A nanobody against bacterial acylphosphatase

The target is a bacterial acylphosphatase, a small enzyme that hydrolyzes acyl phosphates. The site lies mainly across its helices, where hydrophobic side chains sit among polar and charged ones. None of these binders has been made or assayed; all structures and binding effects are computed.

Target sequence: MKAVKLTISGKVQGVGYRRWFAQYAVALGLKGYVMNLDSDAVEALLLGDDGMVAELVNRAKVGPTHAVVTDVVIVELASEQQTFTDFQIRRE

Starting nanobody: QVQLQESGGGLVQPGGSLRLSCAASGSTFSLYIMGWYRQPPGKQREWVATILPDGNTYYADSVKGRFAISRDNAKNTVYLQMNDLKPEDTAVYYCNAFWDSTMSWGQGTQVTVSS

Co-folded model of the target and the binder:
């Protein structure tokens, strides 16, 4: 069980990034959220199997067809302190 | 889009075994992330197992050592071998497939573990 928070920079808002990310997360059995930030970046939190978290982190560096990802900052969190039951796209 | 059809569910005694199958239509099966989910009575759908295109497998803690996911790309089929079944494993089991930006679900197959 692993928890990470991602800050994803580039042309990542308005290009279907959050929907793509959320579908991928569900496919990998992951919980957490993805949301747009005021800074034009995307934030995501991933909770789940270590290998599945690593897989989506790697895919997040590419994104969907129209995204241009320039950076992904990864912060590990204490997985036992995360209490998500599903994966959500947040609107804030 | 891929169409998915599960089979192999049924009634089994505790400690028994079942093998679920999920047949996929489509020419790109080998590229898909395939998985199994289940929905126990009165509960939310929960992740069970995933198999990546490269063959790597991952499991929920509740099924590790008892369940095995596998795929046969020549037959466009994913399997879930379920051993040492417990009443808690009673659920509708769904196959799922993800490729590119598209996710597909099967209609589900019922597994009931009861003495």
């Amino acid at each position: 069980m692993k928890a990470v928070k991602l800050t994803i920079s580039g042309k990542v808002q308005g290009v279907g990034y959050r929907r793509w990310f959320a579908q991928y997360a569900v496919a990998l059995g992951l919980k957490g959220y993805v949301m747009n930030l005021d800074s034009d970046a995307v934030e995501a939190l991933l909770l789940g199997d270590d290998g599945m978290v690593a897989e989506l982190v790697n895919r997040a560096k590419v994104g969907p067809t129209h995204a241009v990802v320039t950076d992904v900052v990864i912060v590990e969190l204490a997985s036992e302190q995360q209490t998500f039951t599903d994966f959500q796209i947040r609107r804030e | 889009q891929v169409q998915l059809q599960e089979s192999g569910g049924g009634l089994v005694q505790p400690g028994g075994s079942l093998r679920l199958s999920c047949a996929a239509s489509g020419s790109t099966f080998s590229l898909y992330i395939m998985g199994w989910y289940r929905q126990p009575p009165g509960k939310q759908r929960e992740w069970v197992a995933t198999i990546l295109p490269d063959g790597n497998t991952y499991y929920a803690d509740s099924v590790k050592g008892r369940f095995a996911i596998s795929r046969d790309n020549a037959k466009n089929t994913v399997y879930l071998q379920m051993n040492d079944l417990k009443p808690e494993d009673t659920a509708v089991y769904y196959c799922n497939a993800f490729w590119d930006s598209t996710m597909s679900w099967g209609q589900g197959t019922q597994v009931t573990v009861s003495s």

Numbering runs sequentially along each chain, with no antibody scheme, and every substitution is in the binder. At the outset, binder Ile33 in CDR1 and Phe98 and Met103 in CDR3 cover the target helix running through Gln23, Tyr24, Val26, Ala27 and Leu28. Binder Thr50 and Tyr58 in CDR2 meet target Met52. From the framework, Tyr37 hydrogen-bonds to the backbone of target Val26, and Trp47 rests on target Gly29. This design is the current lead until a candidate improves on it.

The first candidate combines p.Thr28Asn, p.Ile33Met, p.Leu52Thr and p.Ser101Thr. Ile33 lies against target Tyr24 and Leu28, Leu52 and Ser101 only graze the target, and Thr28 has no lasting contact. The binder is predicted to hold on about as tightly as the current lead, which stays. Met33 keeps the same partners, as suits another hydrophobic side chain. New polar contacts to target Asp49 and Thr65 bring no net benefit, perhaps offset by Met103 leaving target Val26.

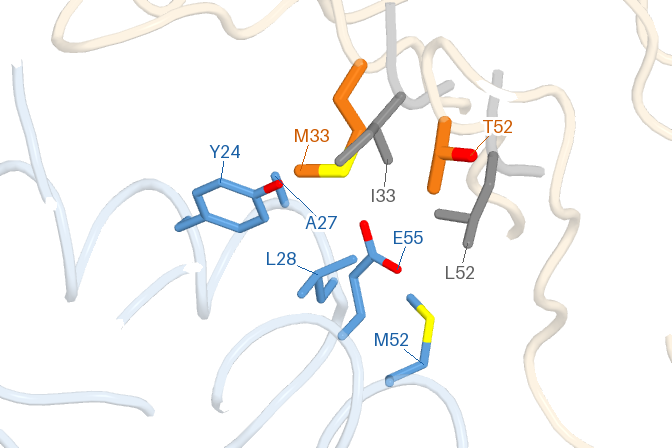
Close-up of p.Ile33Met and p.Leu52Thr near target Tyr24, Leu28 and Glu55, with old side chains gray, new ones orange and target residues blue. In every panel, a dashed line is a polar contact in that particular model; the discussion ignores those that don't recur across predictions.

Next come p.Ile33Leu, p.Leu52Phe, p.Asn56Arg and p.Trp99Asp. Ile33 covers target Tyr24 and Leu28, Leu52 brushes target Leu28 and Glu55, and Asn56 and Trp99 are unengaged. Predicted affinity stands above that of the current lead, and all four are carried forward. Leu33 meets target Ala27, Phe52 lies against target Leu28 and Glu55, and Asp99 stays free. Arg56 forms a salt bridge with target Glu55, a plausible source of the gain, though not isolated here.

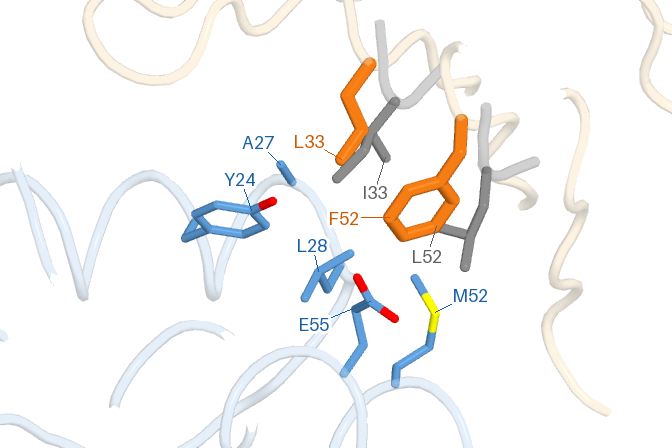
Close-up of p.Leu52Phe and p.Ile33Leu with target Tyr24, Ala27, Leu28 and Glu55.

Another candidate carries p.Leu33Gly, p.Thr50Pro and p.Phe98Trp. Leu33 touches target Ala27, Thr50 hydrogen-bonds to that residue's backbone and contacts target Met52, and Phe98 spans target Gln23, Tyr24 and Ala27. The candidate is predicted to bind worse, so the lead stays. Gly33 makes no steady contact, proline lacks threonine's hydroxyl, and Trp98 gives up target Gln23. Arg56 also ends up near the like-charged target Arg59. Any of these could contribute.

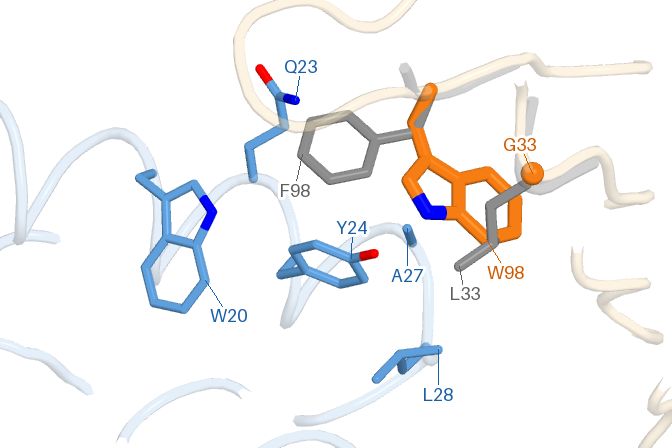
Close-up of p.Phe98Trp and p.Leu33Gly with target Gln23, Tyr24 and Ala27.

On its own, p.Phe52Leu replaces the CDR2 ring lying against target Leu28 and Glu55. The computed effect on binding is favorable, and this becomes the current lead. Leu52 keeps only target Glu55, but framework Tyr37 and Trp105 now press against target Val26. The smaller side chain may let the whole binder settle differently.

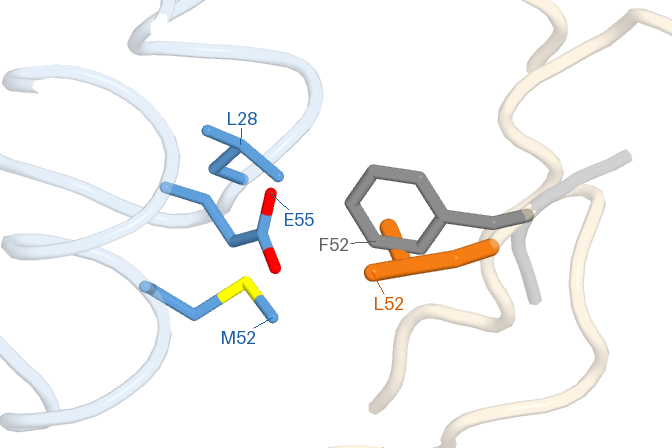
Close-up of p.Phe52Leu with target Leu28, Met52 and Glu55.

Then p.Leu33His, p.Tyr58Asn, p.Phe98Gly and p.Asp100Glu arrive together. In this lead, Leu33 covers target Tyr24 and Leu28, Tyr58 covers target Gly51 and Met52, Phe98 sits on the target helix, and the Asp100 backbone hydrogen-bonds to target Trp20. The binder is expected to hold on far more loosely, and the set is dropped. No reliable placement emerges, probably because so much hydrophobic surface goes at once.

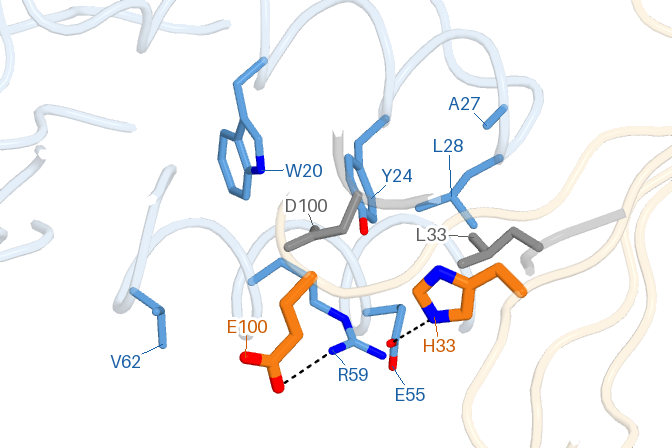
Close-up of p.Leu33His and p.Asp100Glu with target Trp20, Tyr24 and Leu28.

The set p.Leu33Arg, p.Tyr58His and p.Phe98Val revisits the side chains over target Leu28, Met52 and Tyr24, respectively. Modelled affinity falls far below that of the current lead, which is kept. The binding arrangement is again uncertain. A charge facing a hydrophobic patch, with smaller residues at both aromatic positions, plausibly makes a poor fit.

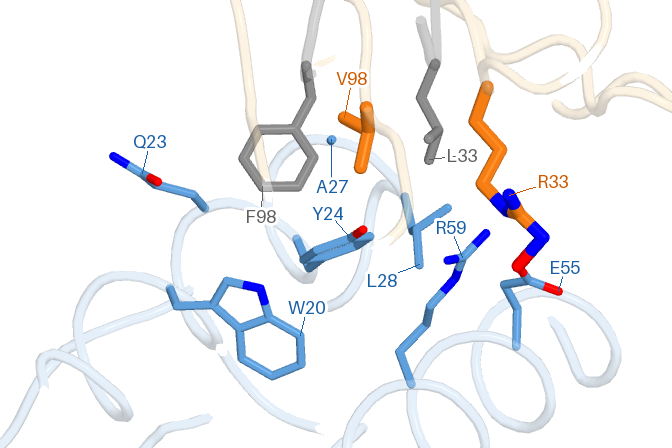
Close-up of p.Leu33Arg and p.Phe98Val with target Gln23, Tyr24 and Leu28.

The single substitution p.Asp100Pro alters the CDR3 residue whose backbone bonds to target Trp20. This binder is predicted to bind far worse, and Asp100 is retained. Pro100 only skims the target, the backbone bonds from Ser101 and Met103 to target Gln23 disappear, and Tyr37 loses its packing against target Val26. Proline has no amide hydrogen and restricts the backbone, so it probably distorts the loop.

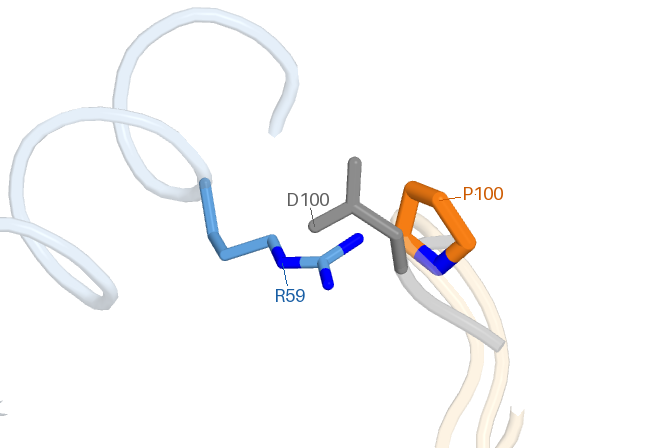
Close-up of p.Asp100Pro near target Arg59, with the old binder superposed on the new pose.

In the same loop, p.Asp100Gly, p.Ser101Gly and p.Thr102Ala change residues that bond through their backbones to target Trp20 and Gln23 or, for Thr102, just brush Gln23. The predicted effect is strongly unfavorable, and the lead stays. Gly100 keeps its bond, but positions 101 and 103 lose theirs, and Trp105 leaves target Val26. Adjacent glycines may make the loop too flexible to hold its binding shape.

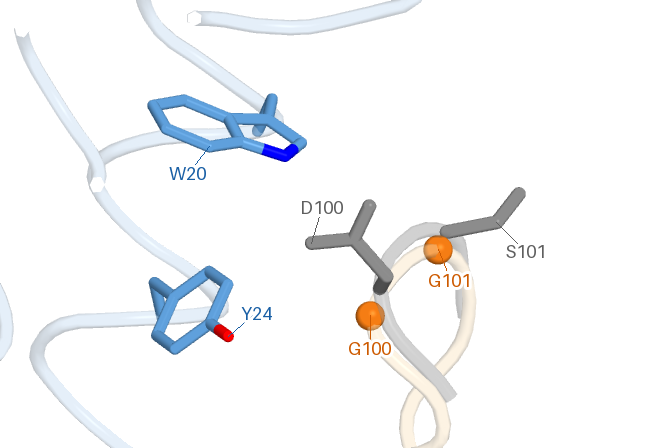
Close-up of p.Asp100Gly and p.Ser101Gly with target Trp20 and Tyr24.

With p.Met103Tyr, a ring replaces the side chain lying along target Gln23, Val26 and Ala27. The modelled grip is looser than the current lead's, so methionine stays. Tyr103 touches only target Gln23, without the backbone bond, and the binder shifts, costing Leu33, Tyr37 and Tyr58 contacts too. The ring seems too bulky for this spot.

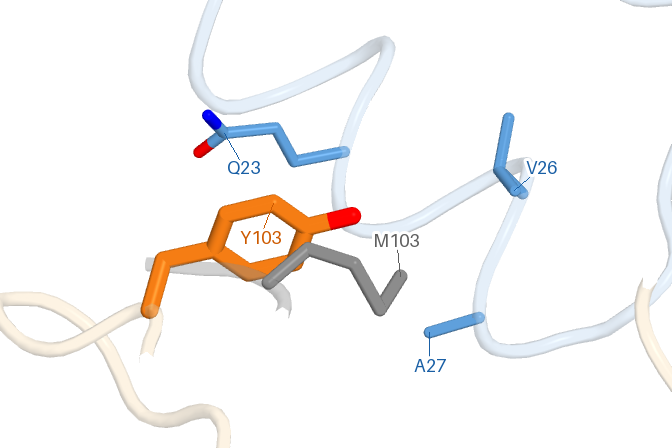
Close-up of p.Met103Tyr with target Gln23, Val26 and Ala27.

The combination p.Arg56Leu, p.Ser101Met and p.Met103Gln changes the salt-bridge partner of target Glu55 and the residues bonded to target Gln23. Predicted affinity stands below that of the current lead, which remains. The binder docks differently, with Leu56 unengaged and Gln103 touching target Val26 and bonding to the backbone of target Phe87. These contacts apparently fail to replace the original anchors.

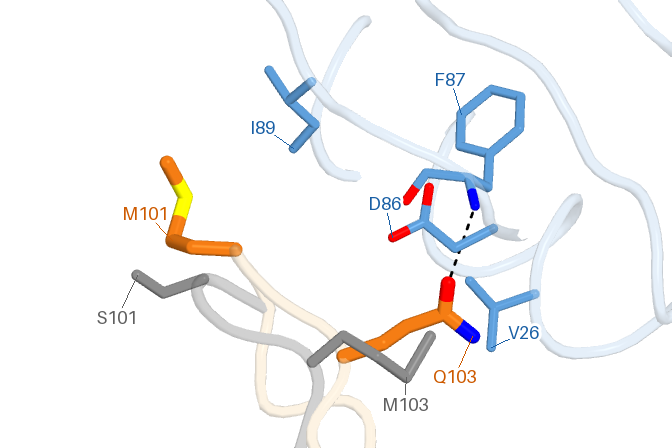
Close-up of p.Met103Gln and p.Ser101Met with target Val26, Phe87 and Ile89, the old binder superposed on the new pose.

Next, p.Arg56Tyr, p.Tyr58Leu and p.Phe98Tyr alter the partners of target Glu55, Met52 and Tyr24, respectively. The binder is expected to bind worse, and the set is discarded. It adopts another orientation, with Tyr56 on target Tyr24, Leu58 on target Ala27 and Leu28, and Tyr98 on target Val26. Losing the charge pair may help explain the move.

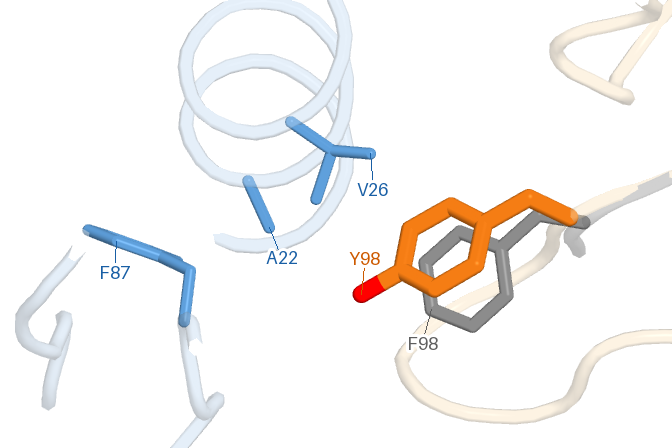
Close-up of p.Phe98Tyr near target Ala22, Val26 and Phe87, with the old binder superposed on the new pose.

A further candidate has p.Thr50Leu, p.Leu52Tyr, p.Phe98Lys and p.Met103Val. Thr50 bonds to the backbone of target Ala27, Leu52 touches target Glu55, and Phe98 and Met103 flank Ala27. The computed effect is strongly unfavorable, leaving the lead in place. No dependable pose is found, so contacts cannot explain it, although burying lysine where a ring sat would be costly.

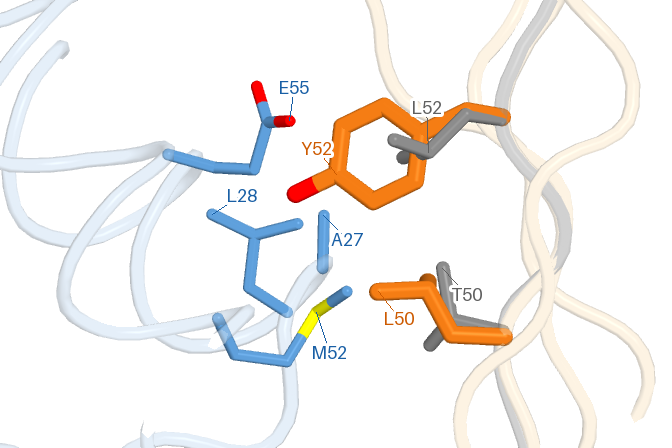
Close-up of p.Leu52Tyr and p.Thr50Leu with target Ala27, Met52 and Glu55, the variant superposed on the earlier design's pose.

The substitutions p.Leu52Ile, p.Tyr58Leu and p.Phe98Met keep hydrophobic residues at the positions facing target Glu55, Met52 and Tyr24. The binder is predicted to hold on more loosely than the current lead, which stays. Ile52 and Leu58 both reach target Met52, and Met98 keeps target Tyr24 and Ala27, but the binder slides, breaking the Arg56 salt bridge and the Tyr37 hydrogen bond. Shape seems to matter as well as hydrophobicity.

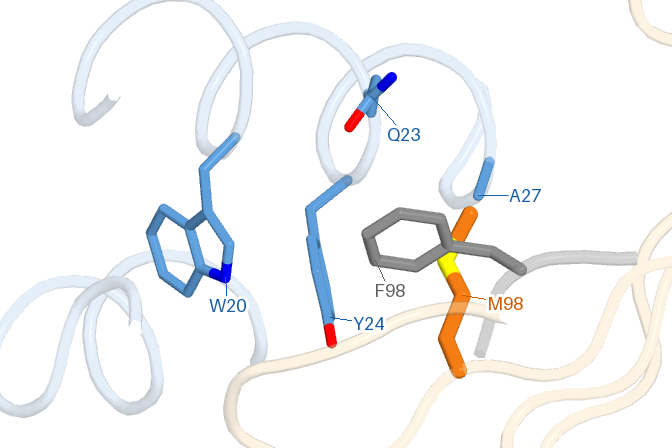
Close-up of p.Phe98Met with target Gln23, Tyr24 and Ala27.

Then come p.Leu33Phe, p.Leu52Arg, p.Arg56Gly and p.Tyr58Phe, at residues covering target Tyr24 and Leu28, Glu55 (both Leu52 and Arg56), and Gly51 and Met52. Expected affinity stands far below that of the current lead, and none is kept. The binder cannot be placed with confidence. Crowding at position 33 and loss of the salt bridge are both possible causes.

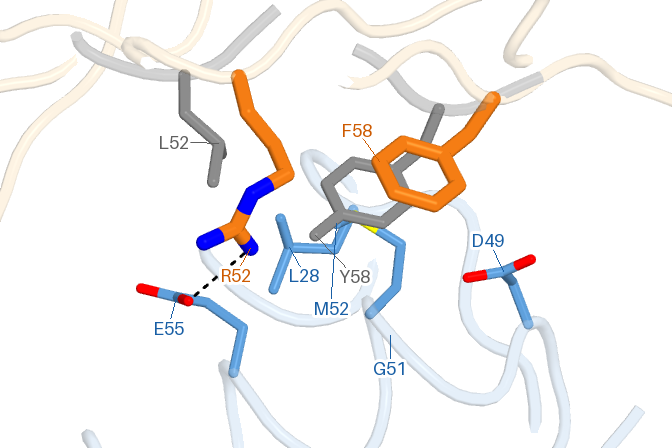
Close-up of p.Tyr58Phe and p.Leu52Arg with target Gly51, Met52 and Glu55.

Alone, p.Arg56Lys swaps one positive side chain for another opposite target Glu55. The binder is predicted to bind worse, so arginine stays. Lys56 makes no lasting contact, and a new bond from Tyr37 to the backbone of target Gly29 does not compensate. Arginine's longer reach and broad guanidinium group probably secure the bridge where charge alone cannot.

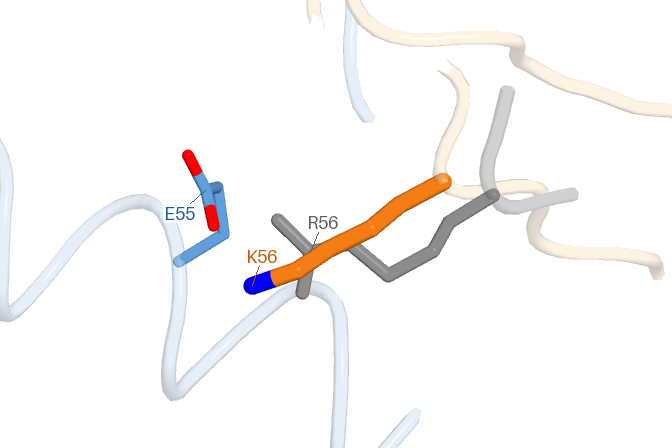
Close-up of p.Arg56Lys with target Glu55.

Another set is p.Tyr58Phe, p.Asn96Tyr, p.Phe98Gln and p.Asp100Ser. Tyr58 covers target Gly51 and Met52, Asn96 grazes target Ala27, Phe98 lies on the helix, and Asp100 bonds to target Trp20. The predicted effect is about neutral, and the lead is unchanged. Phe58 and Gln98 keep their predecessors' partners, while Tyr96 contacts target Ala27 and bonds to its backbone. That gain may balance the backbone bonds lost at positions 100 and 101.

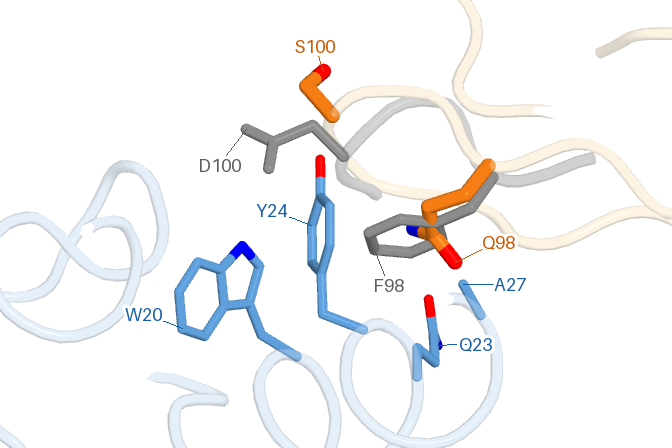
Close-up of p.Phe98Gln and p.Asp100Ser with target Trp20, Gln23, Tyr24 and Ala27.

With p.Ser30Ala, p.Asp54Thr and p.Arg56Asn, two unengaged residues change along with the partner of target Glu55. The binder is expected to hold on more loosely, and the lead remains. Ala30 and Thr54 stay free, Asn56 only brushes target Glu55, and Trp105 loses target Val26. The missing salt bridge is the likeliest cause, consistent with the lysine result.

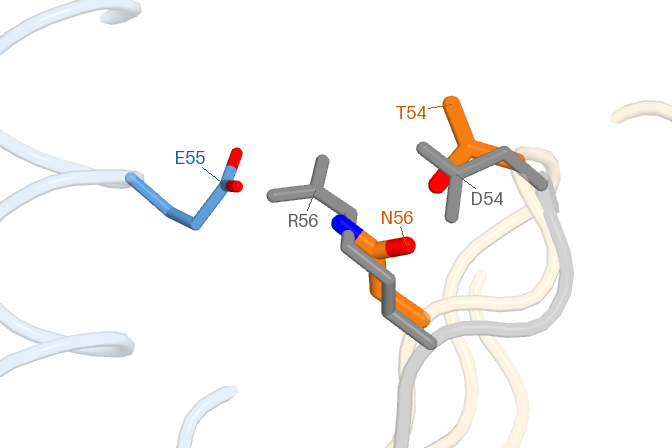
Close-up of p.Arg56Asn and p.Asp54Thr with target Glu55.

Next are p.Leu52Phe, p.Thr102Asp and p.Met103Leu. Leu52 touches target Glu55, Thr102 grazes target Gln23, and Met103 lies along target Gln23, Val26 and Ala27. Predicted affinity stands far above that of the current lead, and all three are adopted. Asp102 forms a salt bridge with target Arg19, to which the Ser101 backbone now also bonds. Leu103 preserves methionine's contacts, and Phe52 covers target Leu28, Met52 and Glu55. The new charge pair is an attractive explanation, but it is not isolated. Since leucine earlier outperformed phenylalanine at position 52, the ring's value may depend on the other substitutions.

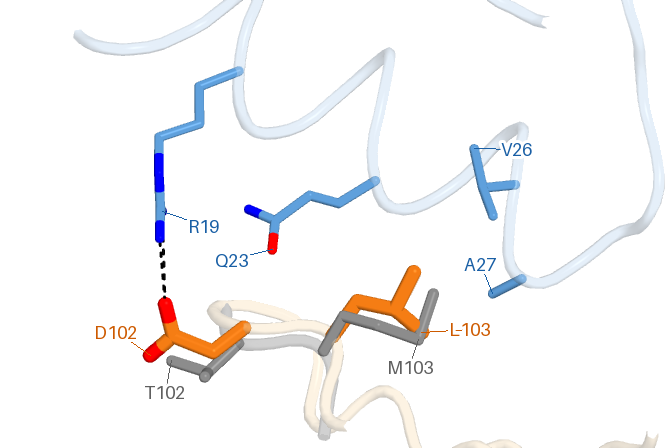
Close-up of p.Met103Leu and p.Thr102Asp with target Arg19, Gln23, Val26 and Ala27.

That candidate is the best overall, with a confidently modelled interface and predicted binding far better than the start. Its net changes are p.Ile33Leu, p.Leu52Phe, p.Asn56Arg, p.Trp99Asp, p.Thr102Asp and p.Met103Leu.

Final nanobody: QVQLQESGGGLVQPGGSLRLSCAASGSTFSLYLMGWYRQPPGKQREWVATIFPDGRTYYADSVKGRFAISRDNAKNTVYLQMNDLKPEDTAVYYCNAFDDSDLSWGQGTQVTVSS

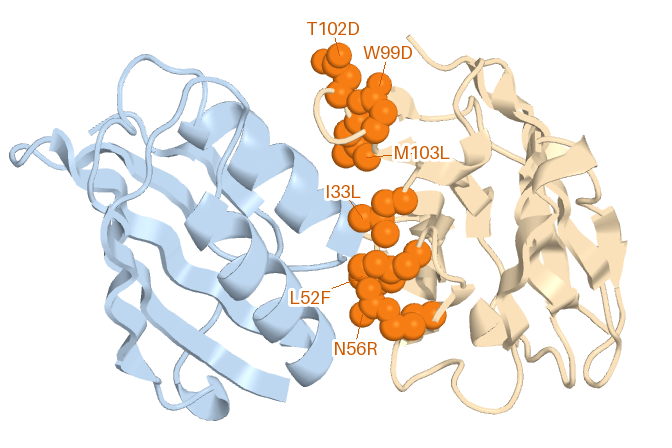
The whole final complex, with the target pale blue, the binder pale orange and side chains that differ from the start as orange spheres.

The predictions favor a closely fitted, largely hydrophobic cover for the target helix from Gln23 to Leu28: a medium aliphatic side chain at binder position 33, phenylalanine at 98, and leucine or methionine at 103, backed by framework Tyr37, Trp47 and Trp105. Glutamine at 98 is tolerated in a set that also adds Tyr96. Around target Met52, they favor threonine at binder position 50, an aromatic ring at 58, and leucine or phenylalanine at 52, depending on context.

At the edges, they favor complementary charges: binder Arg56 for target Glu55 and, with less direct evidence, binder Asp102 and Asp100 for target Arg19 and Arg59. CDR3 should keep its backbone bonds to target Trp20 and Gln23. The changes to avoid are proline at 100, a glycine-rich CDR3, tyrosine at 103, replacing Arg56 even with lysine, and stripping several hydrophobic contacts at once.